Researcher: The target is a D-alanyl-D-alanine carboxypeptidase from Deinococci, possibly one domain of it: MTEPKKNKDLAALFPECRVAVEAWLKQARATFPQFNINVSETRRTKERQEWLYAQGRTRPGPVVTYTLDSRHRAGLAVDLVVTRKLTPFKAEWDWRVWRAIYKAVPPEKYGLRPLDFEMVHLELINSDAILARRPAGLVIT

The starting nanobody, numbered sequentially along its chain, is: EVQLVESGGGVVQPGGSLRLSCVASRIGYSPFAMAWYRQTPGNQRDWLATISVFGGTKYADSVKGRFTVSRDNAKNTVYLQMNSLRPEDTALYYCRDNMGNYWGQGTLVTVSS

Computed backbone of the complex, before any changes:
């Protein structure tokens, strides 16, 4: 079994989500020139979400997701990665650094929020309402 | 270097209780989400429970209702309260910092009459 490919393309996001993420990224990068702040994943397919869900259950490794019904499948979320420019191969995992980034550039000001269990994940605050309305242009993959 | 240290393991009879602790030892380090796993010989580590820095919890079905994860952020400590223990709960118990992928060395729980 091979891991289904990640999608990192912002064009795969639902349009409102793309606008919010682009605006947040622009300000975050300007505020922290010592960091590389990049998107590590956008849209997921059902198959990729199932593959990730299996980790720590039927596949070895730690559990990395608690749902098969991810906002990533609707293009309503992104995962981020932060590295320091001086050590660009080492991802930043200290949640207090992430808290400082989010305090300086609050995702909520852009209609985004991080998850309780996963600080690298930003999603639209109104994603539940969007999923309930099923507006034109919403694709669930 | 982050070190996670589990403690509280021991021998207990079926139906008994134990409370495990996991302390993060590095000054200034505070894990975001901590998880408990267990491992029997020849098997992979099985996820049991996760707690976020904000107190949100999730549990594996096999332990839901019997195990409770909690944390004391002032002490940089996460706990696993294990009630109604069964012989199949016998395992080496690990804590893990999910975001940084750091593991403890484990504490042994034996449930035996």
């Amino acid at each position: 079994m091979t891991e289904p490919k990640k999608n990192k393309d912002l064009a795969a996001l639902f349009p409102e989500c793309r606008v919010a993420v682009e605006a947040w990224l622009k300000q975050a990068r300007a505020t922290f020139p010592q960091f590389n702040i990049n998107v590590s994943e956008t849209r997921r397919t059902k198959e990729r979400q199932e593959w990730l869900y299996a980790q720590g259950r039927t596949r070895p490794g730690p559990v990395v997701t608690y749902t098969l019904d991810s906002r990533h499948r609707a293009g309503l979320a992104v995962d981020l990665v932060v590295t320091r420019k001086l050590t660009p191969f080492k991802a930043e995992w200290d949640w207090r650094v992430w808290r400082a980034i989010y305090k300086a550039v609050p995702p909520e000001k852009y209609g985004l929020r991080p998850l309780d269990f996963e600080m690298v994940h930003l999603e639209l605050i109104n994603s539940d309402a969007i999923l309930a309305r099923r507006p034109a242009g919403l694709v669930i993959t | 270097e982050v070190q996670l240290v589990e403690s509280g393991g021991g021998v207990v009879q079926p139906g008994g209780s134990l409370r495990l602790s996991c302390v993060a030892s590095r000054i200034g380090y505070s894990p975001f989400a901590m998880a408990w796993y267990r491992q029997t010989p020849g098997n992979q580590r099985d996820w049991l429970a996760t707690i976020s820095v904000f107190g949100g919890t999730k549990y594996a079905d096999s332990v839901k209702g019997r195990f409770t994860v909690s944390r004391d952020n002032a002490k940089n400590t996460v706990y696993l309260q294990m009630n109604s223990l069964r012989p199949e709960d016998t395992a080496l118990y690990y804590c893990r910092d999910n975001m940084g992928n750091y593991w403890g060395q484990g504490t042994l729980v034996t449930v035996s009459s």

Where does it sit?

Modeller: It spans the target's Gly61 to Tyr66 loop, a loop and helix bearing Trp93, Trp95, Arg96 and Trp98, and the stretch from Leu115 to Val120. All structures here are computed, as is every judgement of whether a change strengthens, weakens or maintains binding.

Researcher: The first round is Gly28Asp/Ile51Met/Lys58Tyr. What do the original residues touch?

Modeller: Gly28 in CDR1 makes a backbone hydrogen bond to target Arg96. In CDR2, Ile51 grazes target Phe117, and Lys58 lies against target Tyr66 and Phe117. The combination is expected to reduce affinity sharply. No reliable pose emerges, so the cause is unclear, and the start remains the parent sequence.

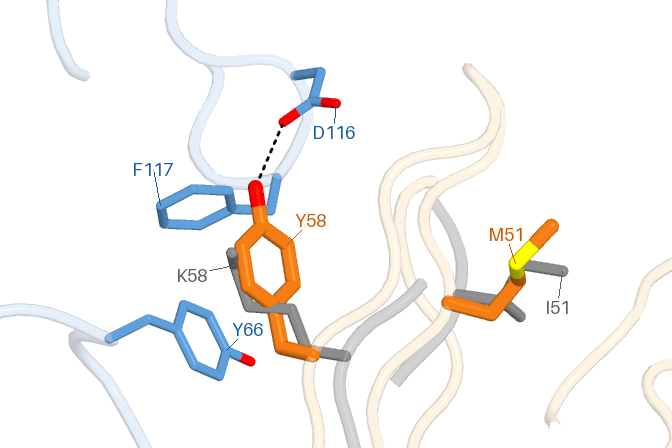
Lys58Tyr and Ile51Met near target Tyr66, Asp116 and Phe117, with old side chains gray, new ones orange and target residues blue. Only one of the repeated predictions is pictured each time, with dashes for its possible hydrogen bonds; the text counts only contacts that most of the models share.

Researcher: What about Gly56Ser/Asn98Tyr/Met99Pro/Asn101Asp?

Modeller: Gly56 brushes target Asp116 and Phe117. In CDR3, Asn98 skims target Tyr66, Met99 packs against target Trp93, Trp98 and Met119, and Asn101 has no lasting contact. This set is expected to reduce affinity and is dropped. Its placement is uncertain, but proline might stiffen the loop while sacrificing methionine's reach.

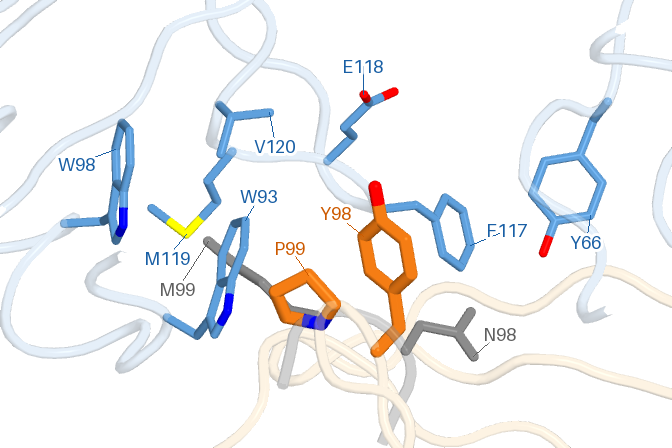
Met99Pro and Asn98Tyr with target Tyr66, Trp93, Trp98 and Met119.

Researcher: And Tyr29Glu/Gly56Asn/Met99Ile/Gly100Tyr?

Modeller: Besides the contacts of Gly56 and Met99, Tyr29 lightly touches target Arg96, as Gly100 does target Trp93. A large reduction in affinity is expected, so the parent sequence stands. The pose is unresolved, though branched isoleucine and bulky tyrosine could crowd the target's tryptophans.

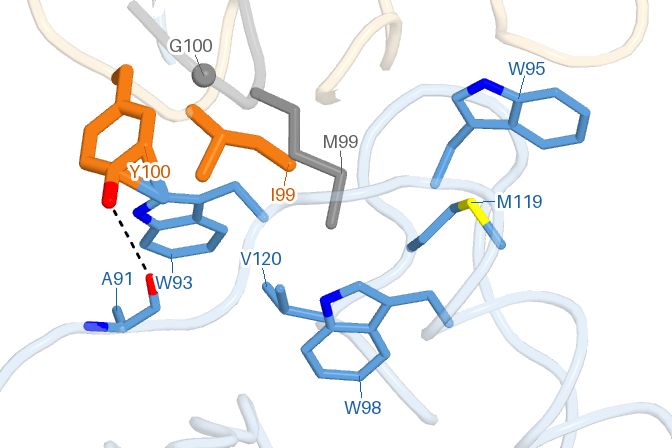
Met99Ile and Gly100Tyr beside target Trp93, Trp95, Trp98 and Met119.

Researcher: How does Phe32Met/Ala33Asn/Gly56Ala/Thr57Val fare?

Modeller: Phe32 in CDR1 rests on target Trp95 and Asp116 through Met119, while the other three only graze target Phe117. These changes are expected to enhance affinity greatly, and all enter the parent sequence.

Met32 nestles among target Trp93, Trp95, Trp98 and Met119. Asn33 hydrogen-bonds to the backbone of target Phe117, and both it and Ala56 pack against that residue, while Val57 stays marginal. Binder Glu1 gains a salt bridge to target Lys90, though binder Met99 loses target Trp98. Flexible methionine may fit between the rings better than rigid phenylalanine, but no single change can be credited.

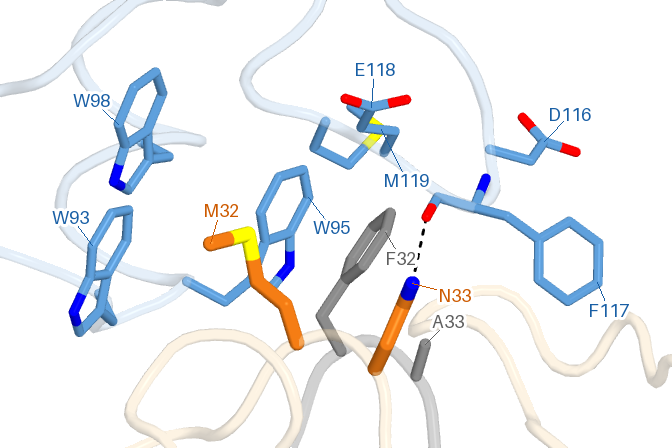
Phe32Met and Ala33Asn amid target Trp93, Trp95, Trp98, Phe117 and Met119.

Researcher: What happens with Gly28Glu/Ser52Asp/Gly100Tyr?

Modeller: Gly28 still bonds to target Arg96, Ser52 in CDR2 sits against target Asp116 and Phe117, and Gly100 skims target Trp93. The variant is expected to reduce affinity steeply and is discarded. There is no dependable pose, but Asp52 would plausibly be repelled by target Asp116.

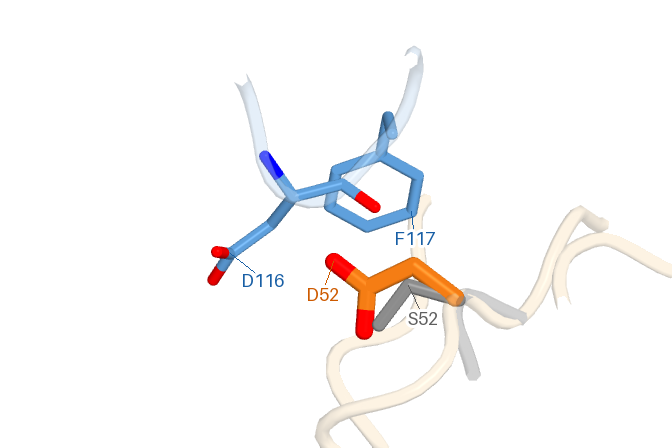
Ser52Asp near target Asp116 and Phe117, overlaid on the parent sequence's pose.

Researcher: And Gly28Asp/Ser30Gly/Met99Arg?

Modeller: Alongside Gly28, Ser30 contacts target Arg96, and its backbone bonds to that of target Trp95. Met99 now makes a backbone hydrogen bond to target Trp93 and packs against it and target Val120. Affinity is expected to fall greatly, so none is kept. The arrangement is uncertain; Gly30 might loosen CDR1, and Arg99 would bring charge to a greasy patch.

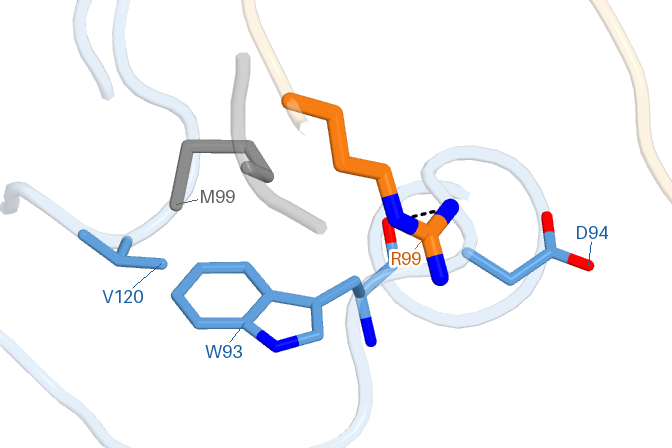
Met99Arg with target Trp93, Asp94 and Val120.

Researcher: What of Asn33Arg/Ala56Gly/Val57Thr/Met99Gly?

Modeller: The first three touch target Phe117, Asn33 with a hydrogen bond, while Met99 covers target Trp93 and Val120. Together they are expected to reduce affinity substantially, leaving the parent sequence in place. No trustworthy pose results. The glycines presumably give up packing, and arginine may be too long to replace asparagine's bond.

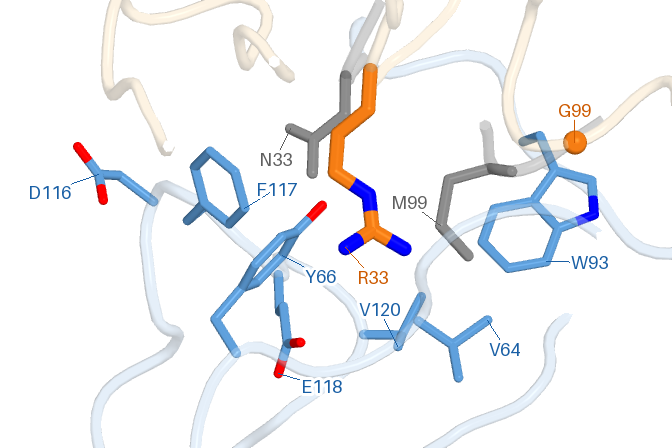
Asn33Arg and Met99Gly near target Trp93, Phe117 and Val120.

Researcher: How about Tyr29Phe/Ser30Ala/Asn33Pro/Ala56Val?

Modeller: Tyr29 now leans on target Asp94, Ser30 meets target Trp95 and Arg96, and Asn33 and Ala56 flank target Phe117. A major loss of affinity is expected, and the set is rejected. Its contacts cannot be read reliably, but removing two hydroxyls and an amide may cost CDR1 useful hydrogen bonding.

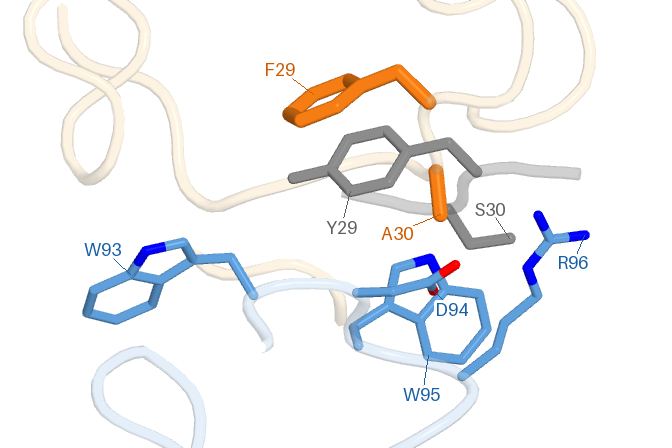
Ser30Ala and Tyr29Phe beside target Trp93, Asp94, Trp95 and Arg96.

Researcher: And Arg26Tyr/Ala56Phe/Lys58Ile?

Modeller: Arg26 in CDR1 lies near target Lys90, a like charge. Ala56 and Lys58 press on target Phe117, with Lys58 also reaching target Tyr66. This is expected to reduce affinity considerably and is not retained. With no settled pose, I can only suggest that poorer fit around target Phe117 outweighs any relief of repulsion.

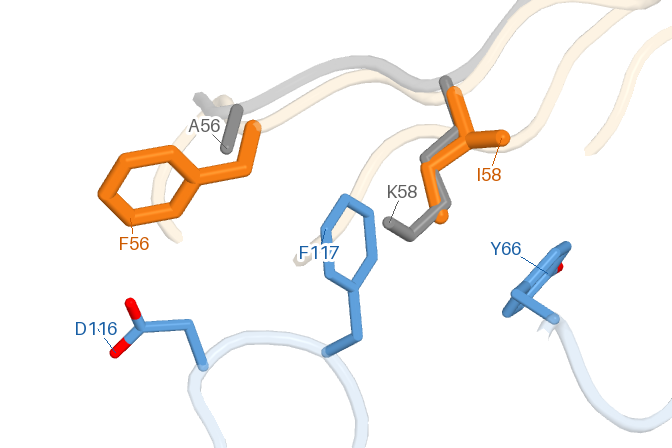
Lys58Ile and Ala56Phe with target Tyr66, Asp116 and Phe117.

Researcher: What does Gly28Asn do alone?

Modeller: It replaces the glycine whose backbone bonds to target Arg96. That alone is expected to reduce affinity sharply, so glycine stays. The complex is poorly defined; perhaps there is no room for a side chain, or the loop needs a backbone shape that glycine adopts most easily.

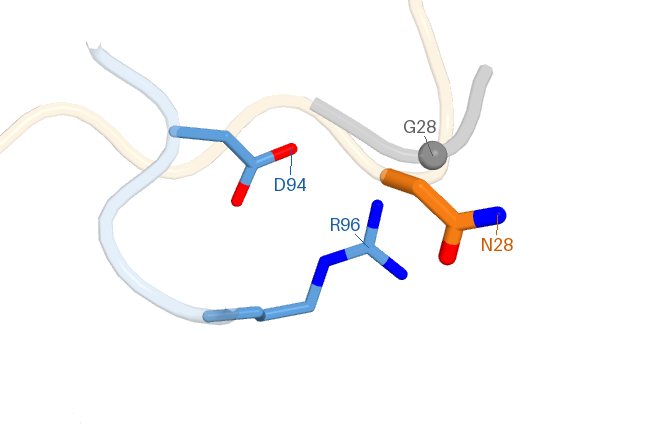
Gly28Asn near target Asp94 and Arg96, superimposed on the parent sequence's pose.

Researcher: And Gly28Gln?

Modeller: The same contact with target Arg96 is at stake. Again a large drop in affinity is expected, with no credible pose, and the change is set aside. Both neutral amides fare badly, so Gly28 substitutions may also explain the earlier losses involving aspartate or glutamate there, whatever their charge.

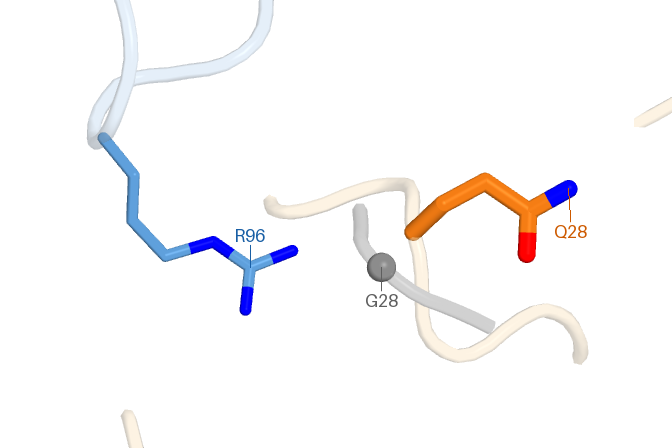
Gly28Gln beside target Arg96.

Researcher: What about Tyr29Val/Asn33Asp/Thr50Ser/Gly100Asp?

Modeller: Tyr29 contacts target Asp94, Asn33 bonds to target Phe117, and Gly100 brushes target Trp93. Thr50 in CDR2 hydrogen-bonds to target Tyr66 and packs against target Phe117. The group is expected to reduce affinity greatly and is dropped. The pose is doubtful, but aspartate cannot ordinarily donate a hydrogen bond as asparagine does, and it adds charge near the target's acidic Asp116 and Glu118.

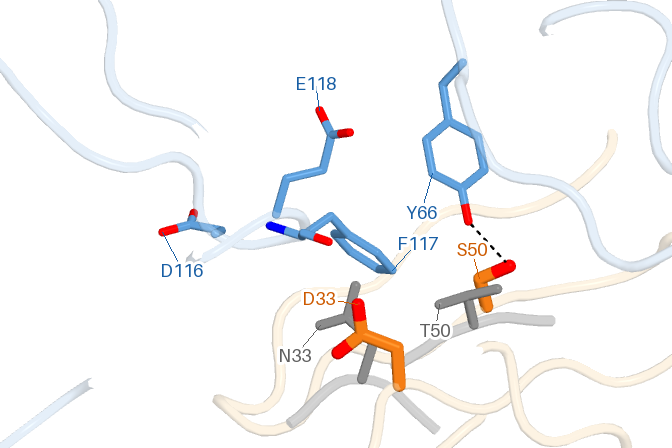
Thr50Ser and Asn33Asp with target Tyr66, Asp116, Phe117 and Glu118.

Researcher: What follows from Arg96Ser in the binder?

Modeller: This CDR3 arginine lies against target Pro62. Replacing it is expected to reduce affinity by a wide margin, so the parent sequence holds. Ser96 has no steady contact. Further away, binder Glu1, Gly28 and Tyr29 lose their links to target Lys90, Arg96 and Asp94, although binder Ser30 and Pro31 gain contacts. A long or positive side chain here may help position the loops.

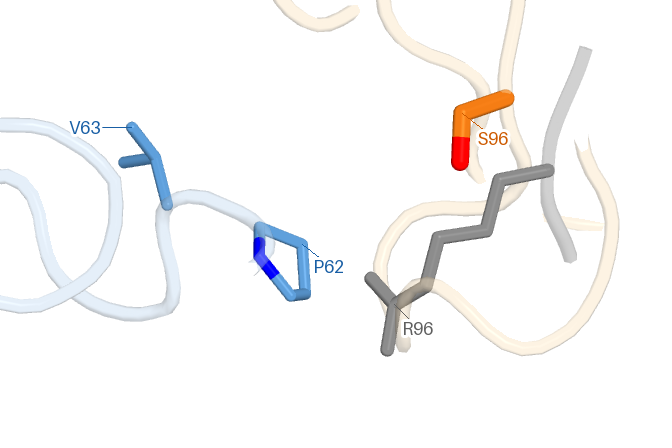
Binder Arg96Ser near target Pro62 and Val63.

Researcher: And Gly100Ser?

Modeller: Gly100 makes only glancing contact with target Trp93. Serine is expected to enhance affinity and joins the parent sequence. It still only grazes that residue, so its own contacts do not explain the gain.

Elsewhere, binder Tyr29, Ser30 and Met32 gain packing on target Trp93, Trp95 and Val120, respectively. Binder Asn33 and Phe54 lose some packing, and Gly28 loses its hydrogen bond. Serine may subtly reseat the loops, and Gly28's value probably lies in its shape rather than that bond.

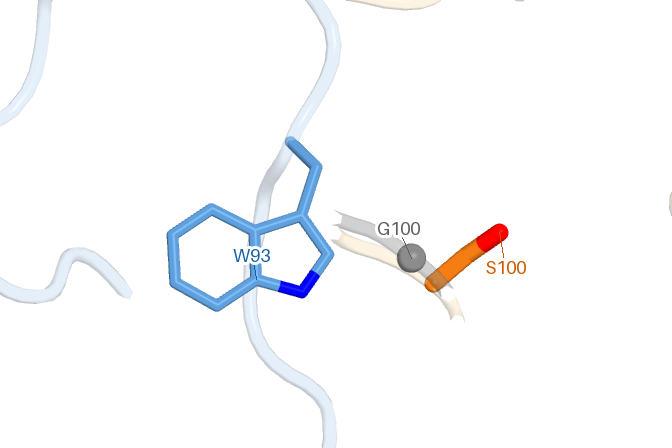
Gly100Ser beside target Trp93.

Researcher: What about Tyr59Met/Arg96Lys/Asn98Leu?

Modeller: Tyr59 in CDR2 has no stable contact, binder Arg96 rests on target Pro62, and Asn98 skims target Tyr66. The trio is expected to enhance affinity and is carried forward.

Met59 grazes target Tyr66, Lys96 has no steady contact, and Leu98 now packs against target Pro62. Binder Trp47 also gains that proline, and binder Ala56 and Lys58 add packing. Binder Tyr37 lets go of target Pro62 and Val63, and Tyr29 of target Trp93. Leucine may supply a good nonpolar partner for proline while lysine preserves the length and charge serine lacked, but their contributions are not separated.

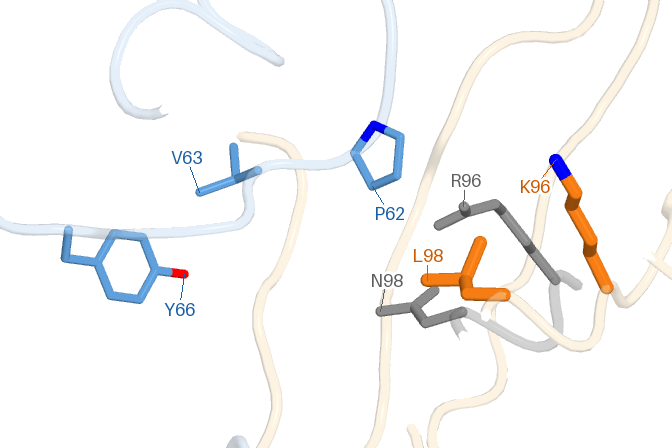
Binder Arg96Lys and Asn98Leu with target Pro62, Val63 and Tyr66.

Researcher: Which design comes out best?

Modeller: The one combining Phe32Met/Ala33Asn/Gly56Ala/Thr57Val, Gly100Ser and Tyr59Met/Arg96Lys/Asn98Leu. It has a confidently modelled interface and is expected to enhance affinity greatly over the start.

Its sequence is: EVQLVESGGGVVQPGGSLRLSCVASRIGYSPMNMAWYRQTPGNQRDWLATISVFGAVKMADSVKGRFTVSRDNAKNTVYLQMNSLRPEDTALYYCKDLMSNYWGQGTLVTVSS

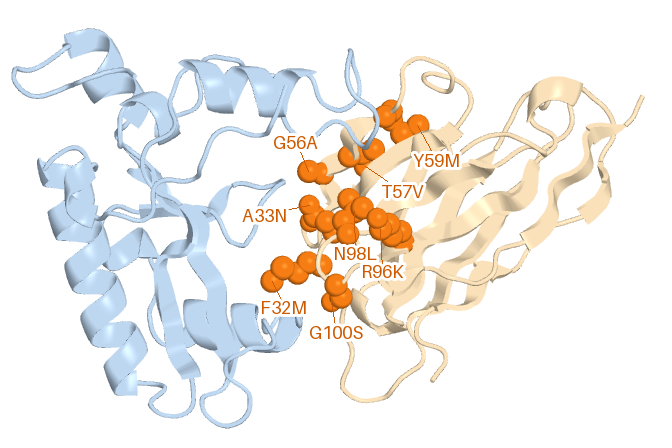
The final complex, with the target pale blue, the binder pale orange and side chains that differ from the start as orange spheres.

Researcher: What does this target want from a binder?

Modeller: The predictions favor flexible hydrophobic side chains at its tryptophans: binder Met32 among target Trp93, Trp95 and Trp98, and binder Met99 against target Trp93. They favor compact polar residues, binder Ser30, Asn33 and Ser52, bonding to the target's backbone at Trp95, Phe117 and Asp116. Binder Thr50, Ala56 and Lys58 surround target Phe117, binder Val53 and Phe54 cover target Met119, and binder Trp47 and Leu98 supply nonpolar surface for target Pro62.

The clearest preferences, from single changes, are for glycine at binder position 28, serine over glycine at 100, and arginine over serine at 96, where lysine also appears acceptable. Less certainly, since the changes came in groups, the predictions disfavor acids at binder positions 33 and 52, bulk at 56 and 100, and replacing Ser30, Lys58 or Met99.